# Fitting a nanobody to an Aquitalea peroxiredoxin

This site on a peroxiredoxin from Aquitalea poses a mixed chemical problem. Its aromatic rings need nonpolar cover, while nearby charges and loop backbone need polar partners to replace the water that a binder displaces.

Target sequence, possibly one domain of the protein: MFIRPPAKLLALAALLLLTALPARSASLEVGQPVPPFVLHALDGQTISSAQLQGQVVVLNLWATWCSYCREEMPALQNYYLRHQQQGLQVFAVSMDEASEDQNVRAIMQQFAYTGAVGRDSKLAGFGRIWRLPMTFVIDRQGILRRDGSVGSPTVDEKVLEAEVTPWLQAK

Starting nanobody: QVQLQESGGGLVEAGGSLRLSCLGSGLYSIINAVGWFRQAPGKEREFVASINLESGYTNYADSVKGRFTISRDNAKNTVYLQMSSLKPEDTAVYYCAGSRPYGGDVWGQGTQVTVSS

Here is the predicted structure of the unmutated complex.
Amino acid sequence: MFIRPPAKLLALAALLLLTALPARSASLEVGQPVPPFVLHALDGQTISSAQLQGQVVVLNLWATWCSYCREEMPALQNYYLRHQQQGLQVFAVSMDEASEDQNVRAIMQQFAYTGAVGRDSKLAGFGRIWRLPMTFVIDRQGILRRDGSVGSPTVDEKVLEAEVTPWLQAK
Amino acid sequence: QVQLQESGGGLVEAGGSLRLSCLGSGLYSIINAVGWFRQAPGKEREFVASINLESGYTNYADSVKGRFTISRDNAKNTVYLQMSSLKPEDTAVYYCAGSRPYGGDVWGQGTQVTVSS
């Protein structure tokens, strides 16, 4: 005789359950909710992933010493200016050490999107940052739609229109 | 095209040392970062260490900090992983990966490291 698990808990063998859920969302996976995160913006704001619900979020991980990062940032600017009124948030998260903070601020002054400091932010759920750049796309429900840790590291305006814009148009 | 080939694996006693090499050939100049990863039987591949070839920045998994050192020799198109104080838990196939900013990652075929107790 089968004990049917709750519909959302089909992975559990059916005893008379104690409501023991499999405790997890450890890994980053396209189509799944992102782990909670916190950004520390250059202007001193702390912004949690919970506060970003309802927005499409682009996280761009970069560094001042990363030439490929620097080359793509204008494309991200052009995309942001085209779509900022459609519920788009863009964060450029610097992976620099504190000694570069003045350079980080100077570079970010050229762009309209928000700079954040990776070393002061809580991004542990996004895995190991072994190379740059990385661009993650998170939809209005907090679901990961682009995993910047795999595939081609860089983005351009065509990639952004293809991979972000559909989520701006989703209800 | 660019290819990566690992070497330097083998059998070593616990507490011993090995140096792995990741030799690049072809258009190696398009690689901007190299990472070492490892996979033990029945486990997922995991990150070990990385170096950015442009800046020299390094990163290490917590499990290897203080025991492993990643370095580069640009004249030889080679990245090294110096492994010290080896433990049986370090037994795995070690892979190097190179990041191509526009073409995605390239992977070597792996080298076996076995640490005996």

All structures and binding changes described here are computational predictions, unconfirmed by measurement. Numbering runs sequentially along each chain, without an antibody scheme, and residues belong to the nanobody unless marked as the target's.

At the start, Phe37, Phe47, Ser50, Ser99 and Asp105 surround target Trp130. The CDR2 loop covers target Trp65, and CDR3 reaches target Tyr68, Glu71 and Thr154. Each round modifies the current lead, the best design so far.

## Round 1

Under Gly104Ser and Asp105Glu, predicted affinity goes up. At CDR3 position 105, either acid lies against target Trp130 and forms a salt bridge with target Arg131. Glutamate, one carbon longer, also hydrogen-bonds to the backbone of target Gly151, and the Gly103 backbone gains a bond to target Ser152. Position 104 remains peripheral, so the added reach is the likelier explanation. Both replacements carry forward.

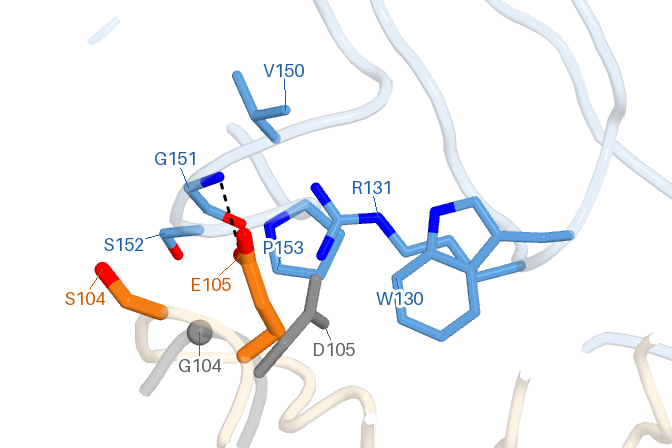
Asp105Glu and Gly104Ser near target Trp130, Arg131 and Gly151, with old side chains gray, new ones orange and target residues blue. These views use one predicted model apiece and draw its polar contacts as dashes; the description keeps to bonds found in a majority of the models.

## Round 2

The Gly35Ala, Tyr102Trp and Ser104Thr changes are predicted to hurt binding badly. Ala35 in CDR1 meets target Trp130, but Ala97 loses its contact with that ring. In CDR3, Trp102 lies along target residues 154 to 156, giving up tyrosine's contact with target Tyr68 and hydrogen bond to target Glu71. Either disturbance could be costly, and the current lead stays.

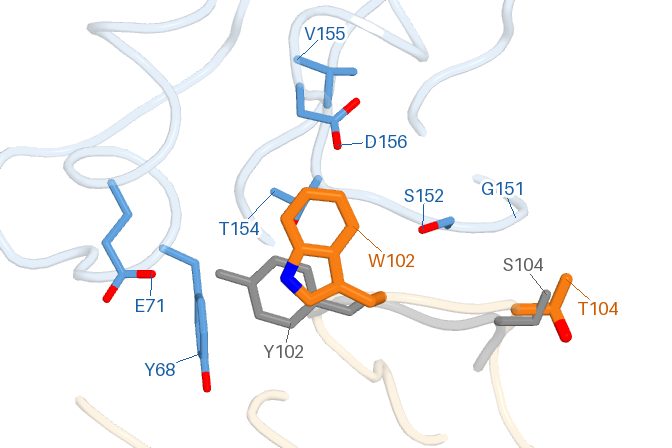
Tyr102Trp and Ser104Thr with target Tyr68, Glu71 and Thr154.

## Round 3

The Ile30Ser, Glu54Asp and Glu105Asp variant is expected to bind more weakly than the current lead. Position 30 has no stable contact either way. Asp54 in CDR2 loses the hydrogen bonds to target Ser67, while Asp105 keeps its salt bridge but lets go of target Trp130 and Gly151. Charge is unchanged, which suggests that length matters for at least one acid.

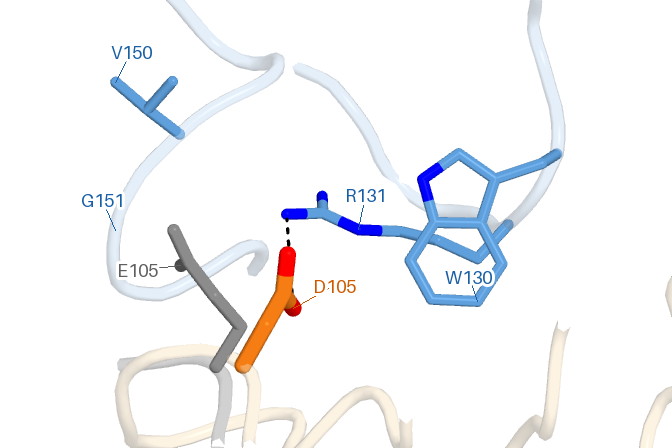
Glu105Asp beside target Trp130, Arg131 and Gly151.

## Round 4

Under Asn52His, Tyr102Arg and Ser104Gly, computed affinity goes down. His52 in CDR2 rests on target Trp65, as asparagine does. Arg102 keeps contact with target Tyr68 and turns the hydrogen bond to target Glu71 into a salt bridge, but Gly103 loses its bond to target Ser152. Restoring glycine at 104 may loosen the loop by more than a charge pair can repay.

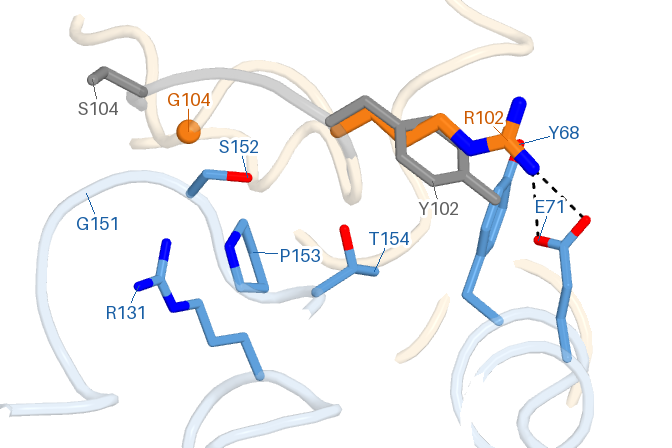
Tyr102Arg and Ser104Gly near target Tyr68, Glu71 and Ser152.

## Round 5

The Glu54Tyr, Ser55Tyr and Ser99Thr changes severely hurt modelled binding. No reliable pose emerges, so the new contacts are unknown. In the current lead, Glu54 bonds to target Ser67, Ser55 touches target Trp65, and Ser99 in CDR3 sits against target Trp130 and Arg131. Two large rings or threonine's extra methyl could crowd these places.

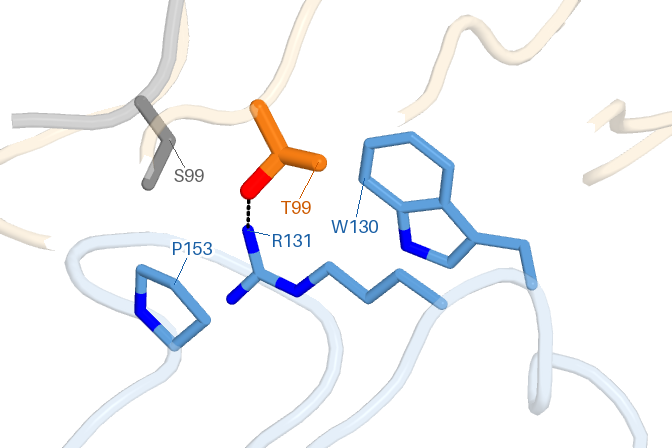
Ser99Thr with target Trp130, Arg131 and Pro153.

## Round 6

For the Asn32Leu, Ser99Asn and Ser104Thr variant, predicted binding is far weaker than that of the current lead. Again the nanobody cannot be placed with confidence. Asn32 and Ser104 only graze the target beforehand, so enlarging the closely packed Ser99 is a plausible cause, though Thr104 also appears in round 2's large loss.

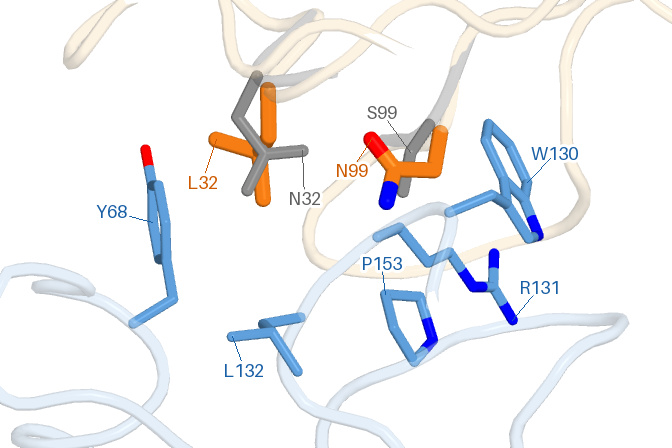
Ser99Asn and Asn32Leu laid onto the earlier design's pose, near target Tyr68, Trp130 and Arg131.

## Round 7

Under Glu54Asp, Arg100Gln and Glu105Asp, expected affinity falls. Position 100 only brushes target Pro153 with either side chain. The shorter acids again lose their bonds to target Ser67 and Gly151, and Tyr102 disengages from target Tyr68 and Glu71. This supports round 3's lesson about reach, without separating the two acids.

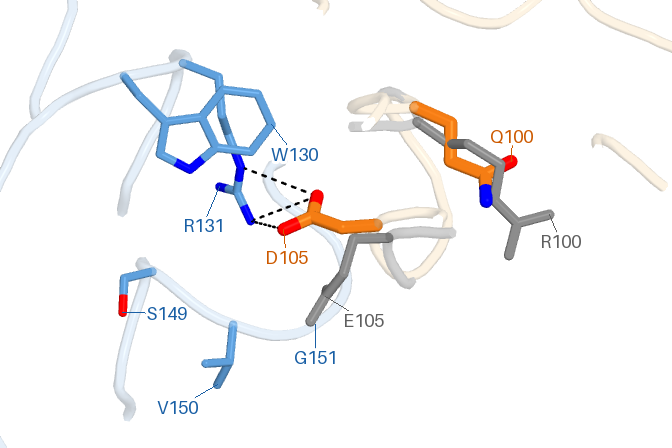
Glu105Asp and Arg100Gln near target Trp130, Arg131 and Gly151.

## Round 8

The Asn52His and Pro101Arg changes hurt predicted binding. His52 stays on target Trp65. Arg101 in CDR3 preserves proline's contacts with target Tyr68 and Thr154 and adds a salt bridge to target Glu71. However, Tyr102 loses both target Tyr68 and Glu71, so the neighbours appear to compete for the same partners.

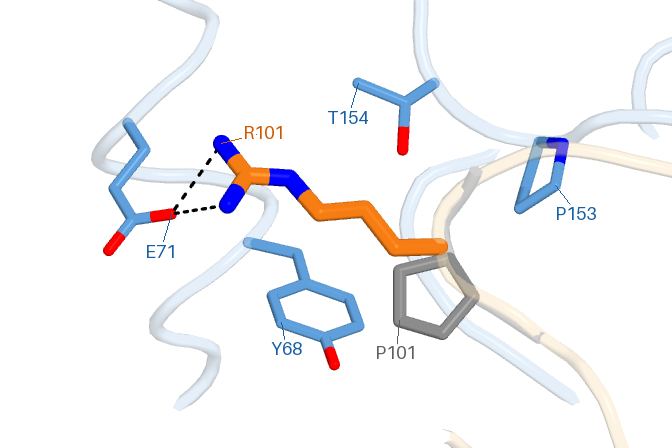
Pro101Arg with target Tyr68, Glu71 and Thr154.

## Round 9

The Asn52His, Ser55Asn and Gly103Ala variant has stronger computed binding than the current lead. Both CDR2 positions still touch target Trp65, Ala103 keeps the backbone bond to target Ser152, and Ser104 settles against target Gly151. These small shifts explain little, though alanine may steady CDR3 by restricting its backbone. All three replacements carry forward, including His52, which has featured in two weaker combinations.

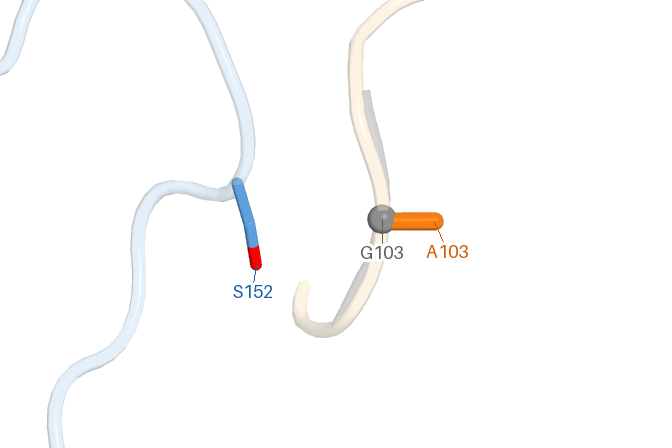
Gly103Ala beside target Ser152.

## Round 10

Under Asn32Gln, Ser50Ala and Tyr57Phe, predicted affinity holds roughly steady. Gln32 in CDR1 reaches target Tyr68, perhaps offsetting the hydrogen bond to the backbone of target Trp130 that disappears with Ser50's hydroxyl. Phe57 covers target Trp65 as tyrosine does. The current lead is retained.

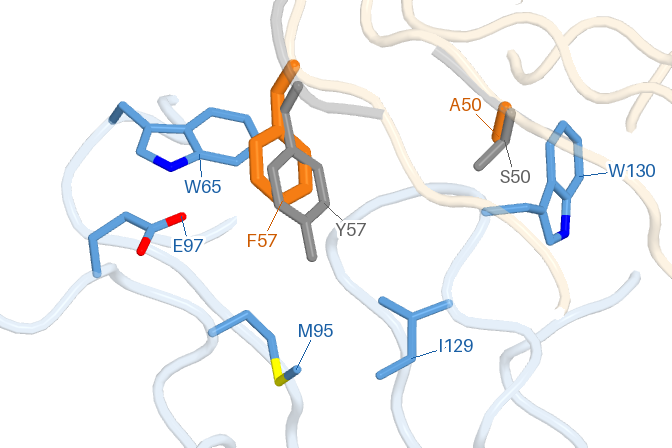
Ser50Ala and Tyr57Phe near target Trp65 and Trp130.

## Round 11

The Gly98Tyr, Pro101His and Ala103Ser changes, all in CDR3, are expected to hurt binding. Despite its size, Tyr98 hardly meets target Trp130. His101 keeps contact with target Tyr68 but loses the backbone-to-backbone bond with target Thr154, and Ser103 loses the bond to target Ser152. Gains elsewhere, including a bond from Ser99 to target Arg131, apparently fail to compensate.

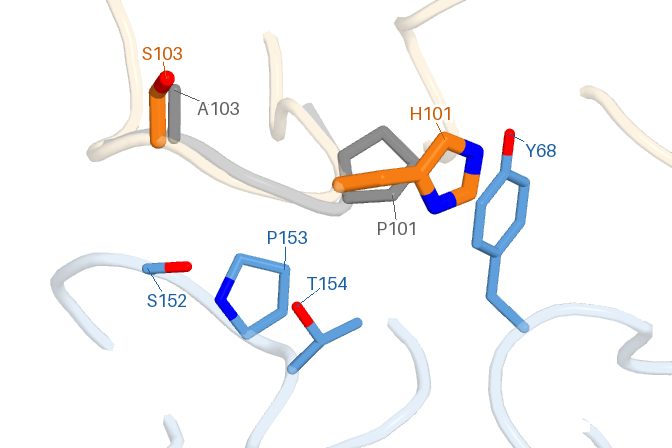
Pro101His and Ala103Ser with target Tyr68, Ser152 and Thr154.

## Round 12

The Ala97Pro, Ser99Glu and Ser104Gly variant is predicted to bind far more weakly than the current lead. It yields no trustworthy pose. Beforehand, Ala97 and Ser99 both touch target Trp130, and Ser104 touches target Gly151. Proline could distort the base of CDR3, while glutamate may force bulk and charge into a serine-sized space.

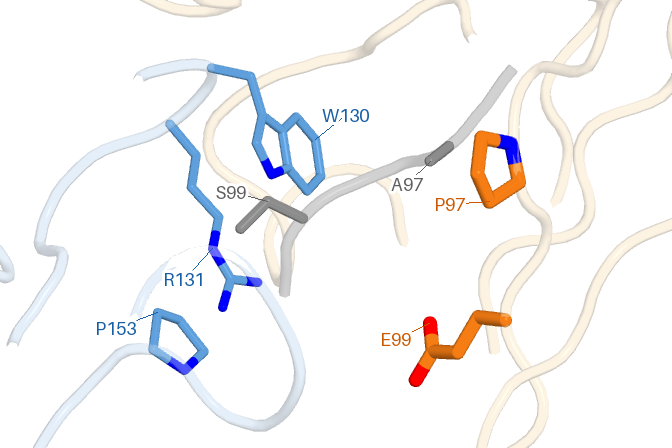
Ser99Glu and Ala97Pro laid onto the earlier design's pose, beside target Trp130 and Arg131.

## Round 13

Under Ile30Thr, Ala33Phe and Pro101Arg, modelled affinity goes up. In CDR1, Thr30 makes no lasting contact, but position 33 goes from touching only target Arg131 to spanning target Trp65, Trp130, Arg131 and Leu132. Arg101 again pairs with target Glu71 at Tyr102's expense, and Ala103 loses its backbone bond.

Because Arg101 accompanies a loss in round 8, the likeliest source of the gain is the phenyl ring filling space between the target's tryptophans. All three replacements carry forward.

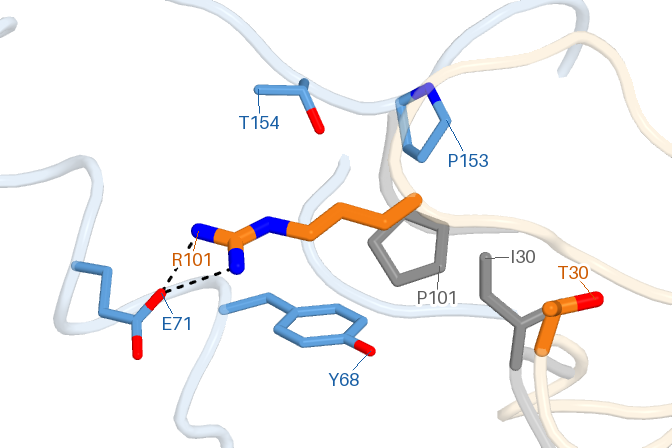
Pro101Arg and Ile30Thr, with target Tyr68, Glu71 and Thr154.

## Round 14

The Phe33Ala, Asn55Ser and Ala103Gly changes greatly hurt computed binding. Ala33 retains only target Arg131 from the ring's partners. Ser55 regains contact with target Trp65 and Gly103 bonds again to target Ser152, so the missing ring is the chief suspect. Still, these reversions also undo part of round 9, and Ser104 slips off target Gly151.

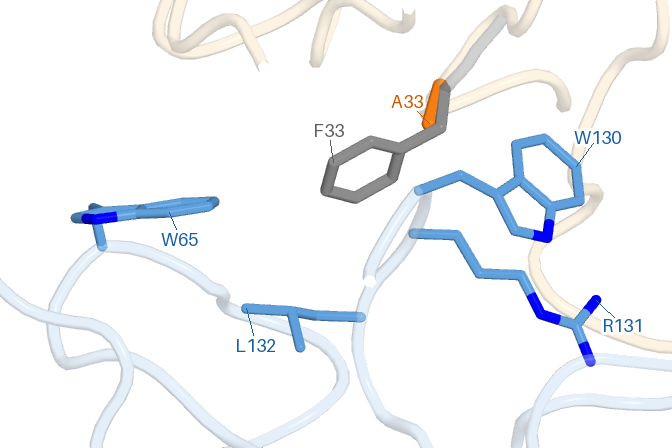
Phe33Ala among target Trp65, Trp130, Arg131 and Leu132.

## Round 15

For the Phe33Tyr, Gly35Arg and Ser104Phe variant, expected binding is far weaker than that of the current lead. Without a dependable pose, explanations are tentative. Tyr33 may bury a hydroxyl where phenylalanine fits, Arg35 may collide with target Trp130, and Phe104 may be too large beside target Gly151.

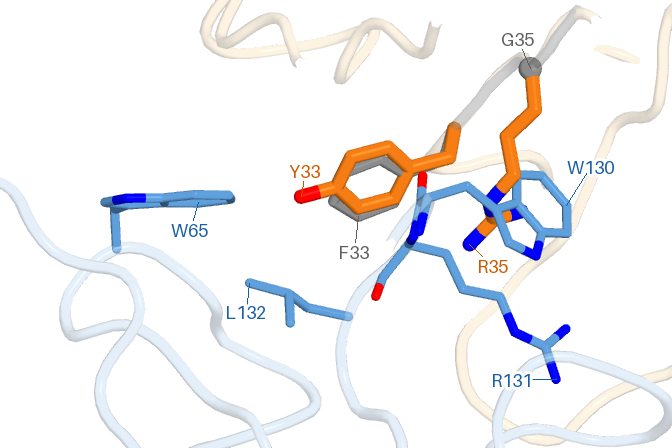
Phe33Tyr and Gly35Arg laid onto the earlier design's pose, near target Trp65, Trp130 and Arg131.

## Round 16

Under Tyr57Arg, Asn59Ser and Tyr102Phe, predicted affinity is about unchanged. Arg57 still lies on target Trp65 and Phe102 on target Thr154, while the shorter Ser59 loses a bond to the backbone of target Ile129. Tyr102 no longer bonds to target Glu71 in the current lead, which may make its hydroxyl dispensable. These replacements are not kept.

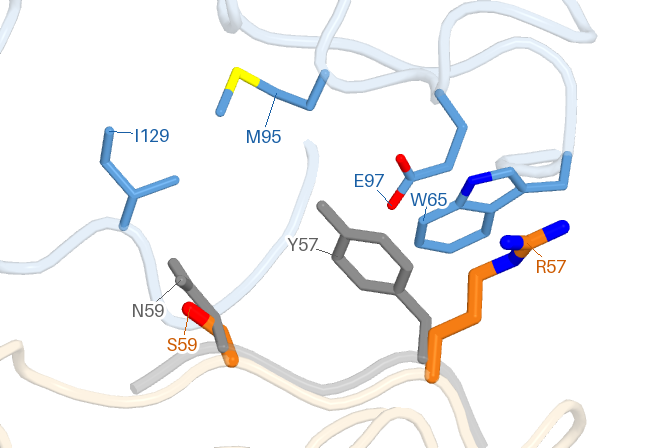
Tyr57Arg and Asn59Ser near target Trp65, Met95 and Ile129.

## The resulting design

The best design is the one from round 13: QVQLQESGGGLVEAGGSLRLSCLGSGLYSTINFVGWFRQAPGKEREFVASIHLENGYTNYADSVKGRFTISRDNAKNTVYLQMSSLKPEDTAVYYCAGSRRYASEVWGQGTQVTVSS

It carries Ile30Thr, Ala33Phe, Asn52His, Ser55Asn, Pro101Arg, Gly103Ala, Gly104Ser and Asp105Glu. Its interface is modelled with confidence, and its predicted binding is far better than at the start.

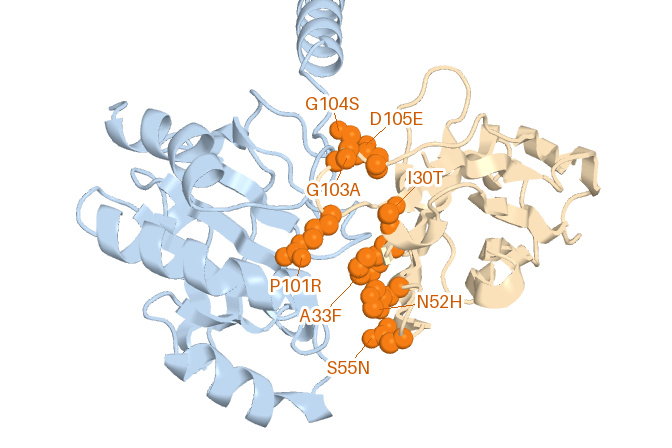
The final complex, with the target pale blue, the nanobody pale orange and side chains that differ from the start as orange spheres.

## What this target wants

Since every round combines replacements, preferences at single positions are inferences. The predictions favor phenylalanine at 33, bridging target Trp65 and Trp130, with Phe37, Phe47 and small residues at 50, 97 and 99 surrounding the latter ring. They favor glutamate at 105, long enough to reach the backbone of target Gly151, beside compact Ala103 and Ser104. Either Arg101 or Tyr102 can engage target Tyr68 and Glu71, but their contacts do not add together. Position 57 tolerates an aromatic ring or arginine against target Trp65.

The predictions argue against enlarging Gly35 or Ser99, shortening the acids at 54 and 105 together, and removing the ring at 33.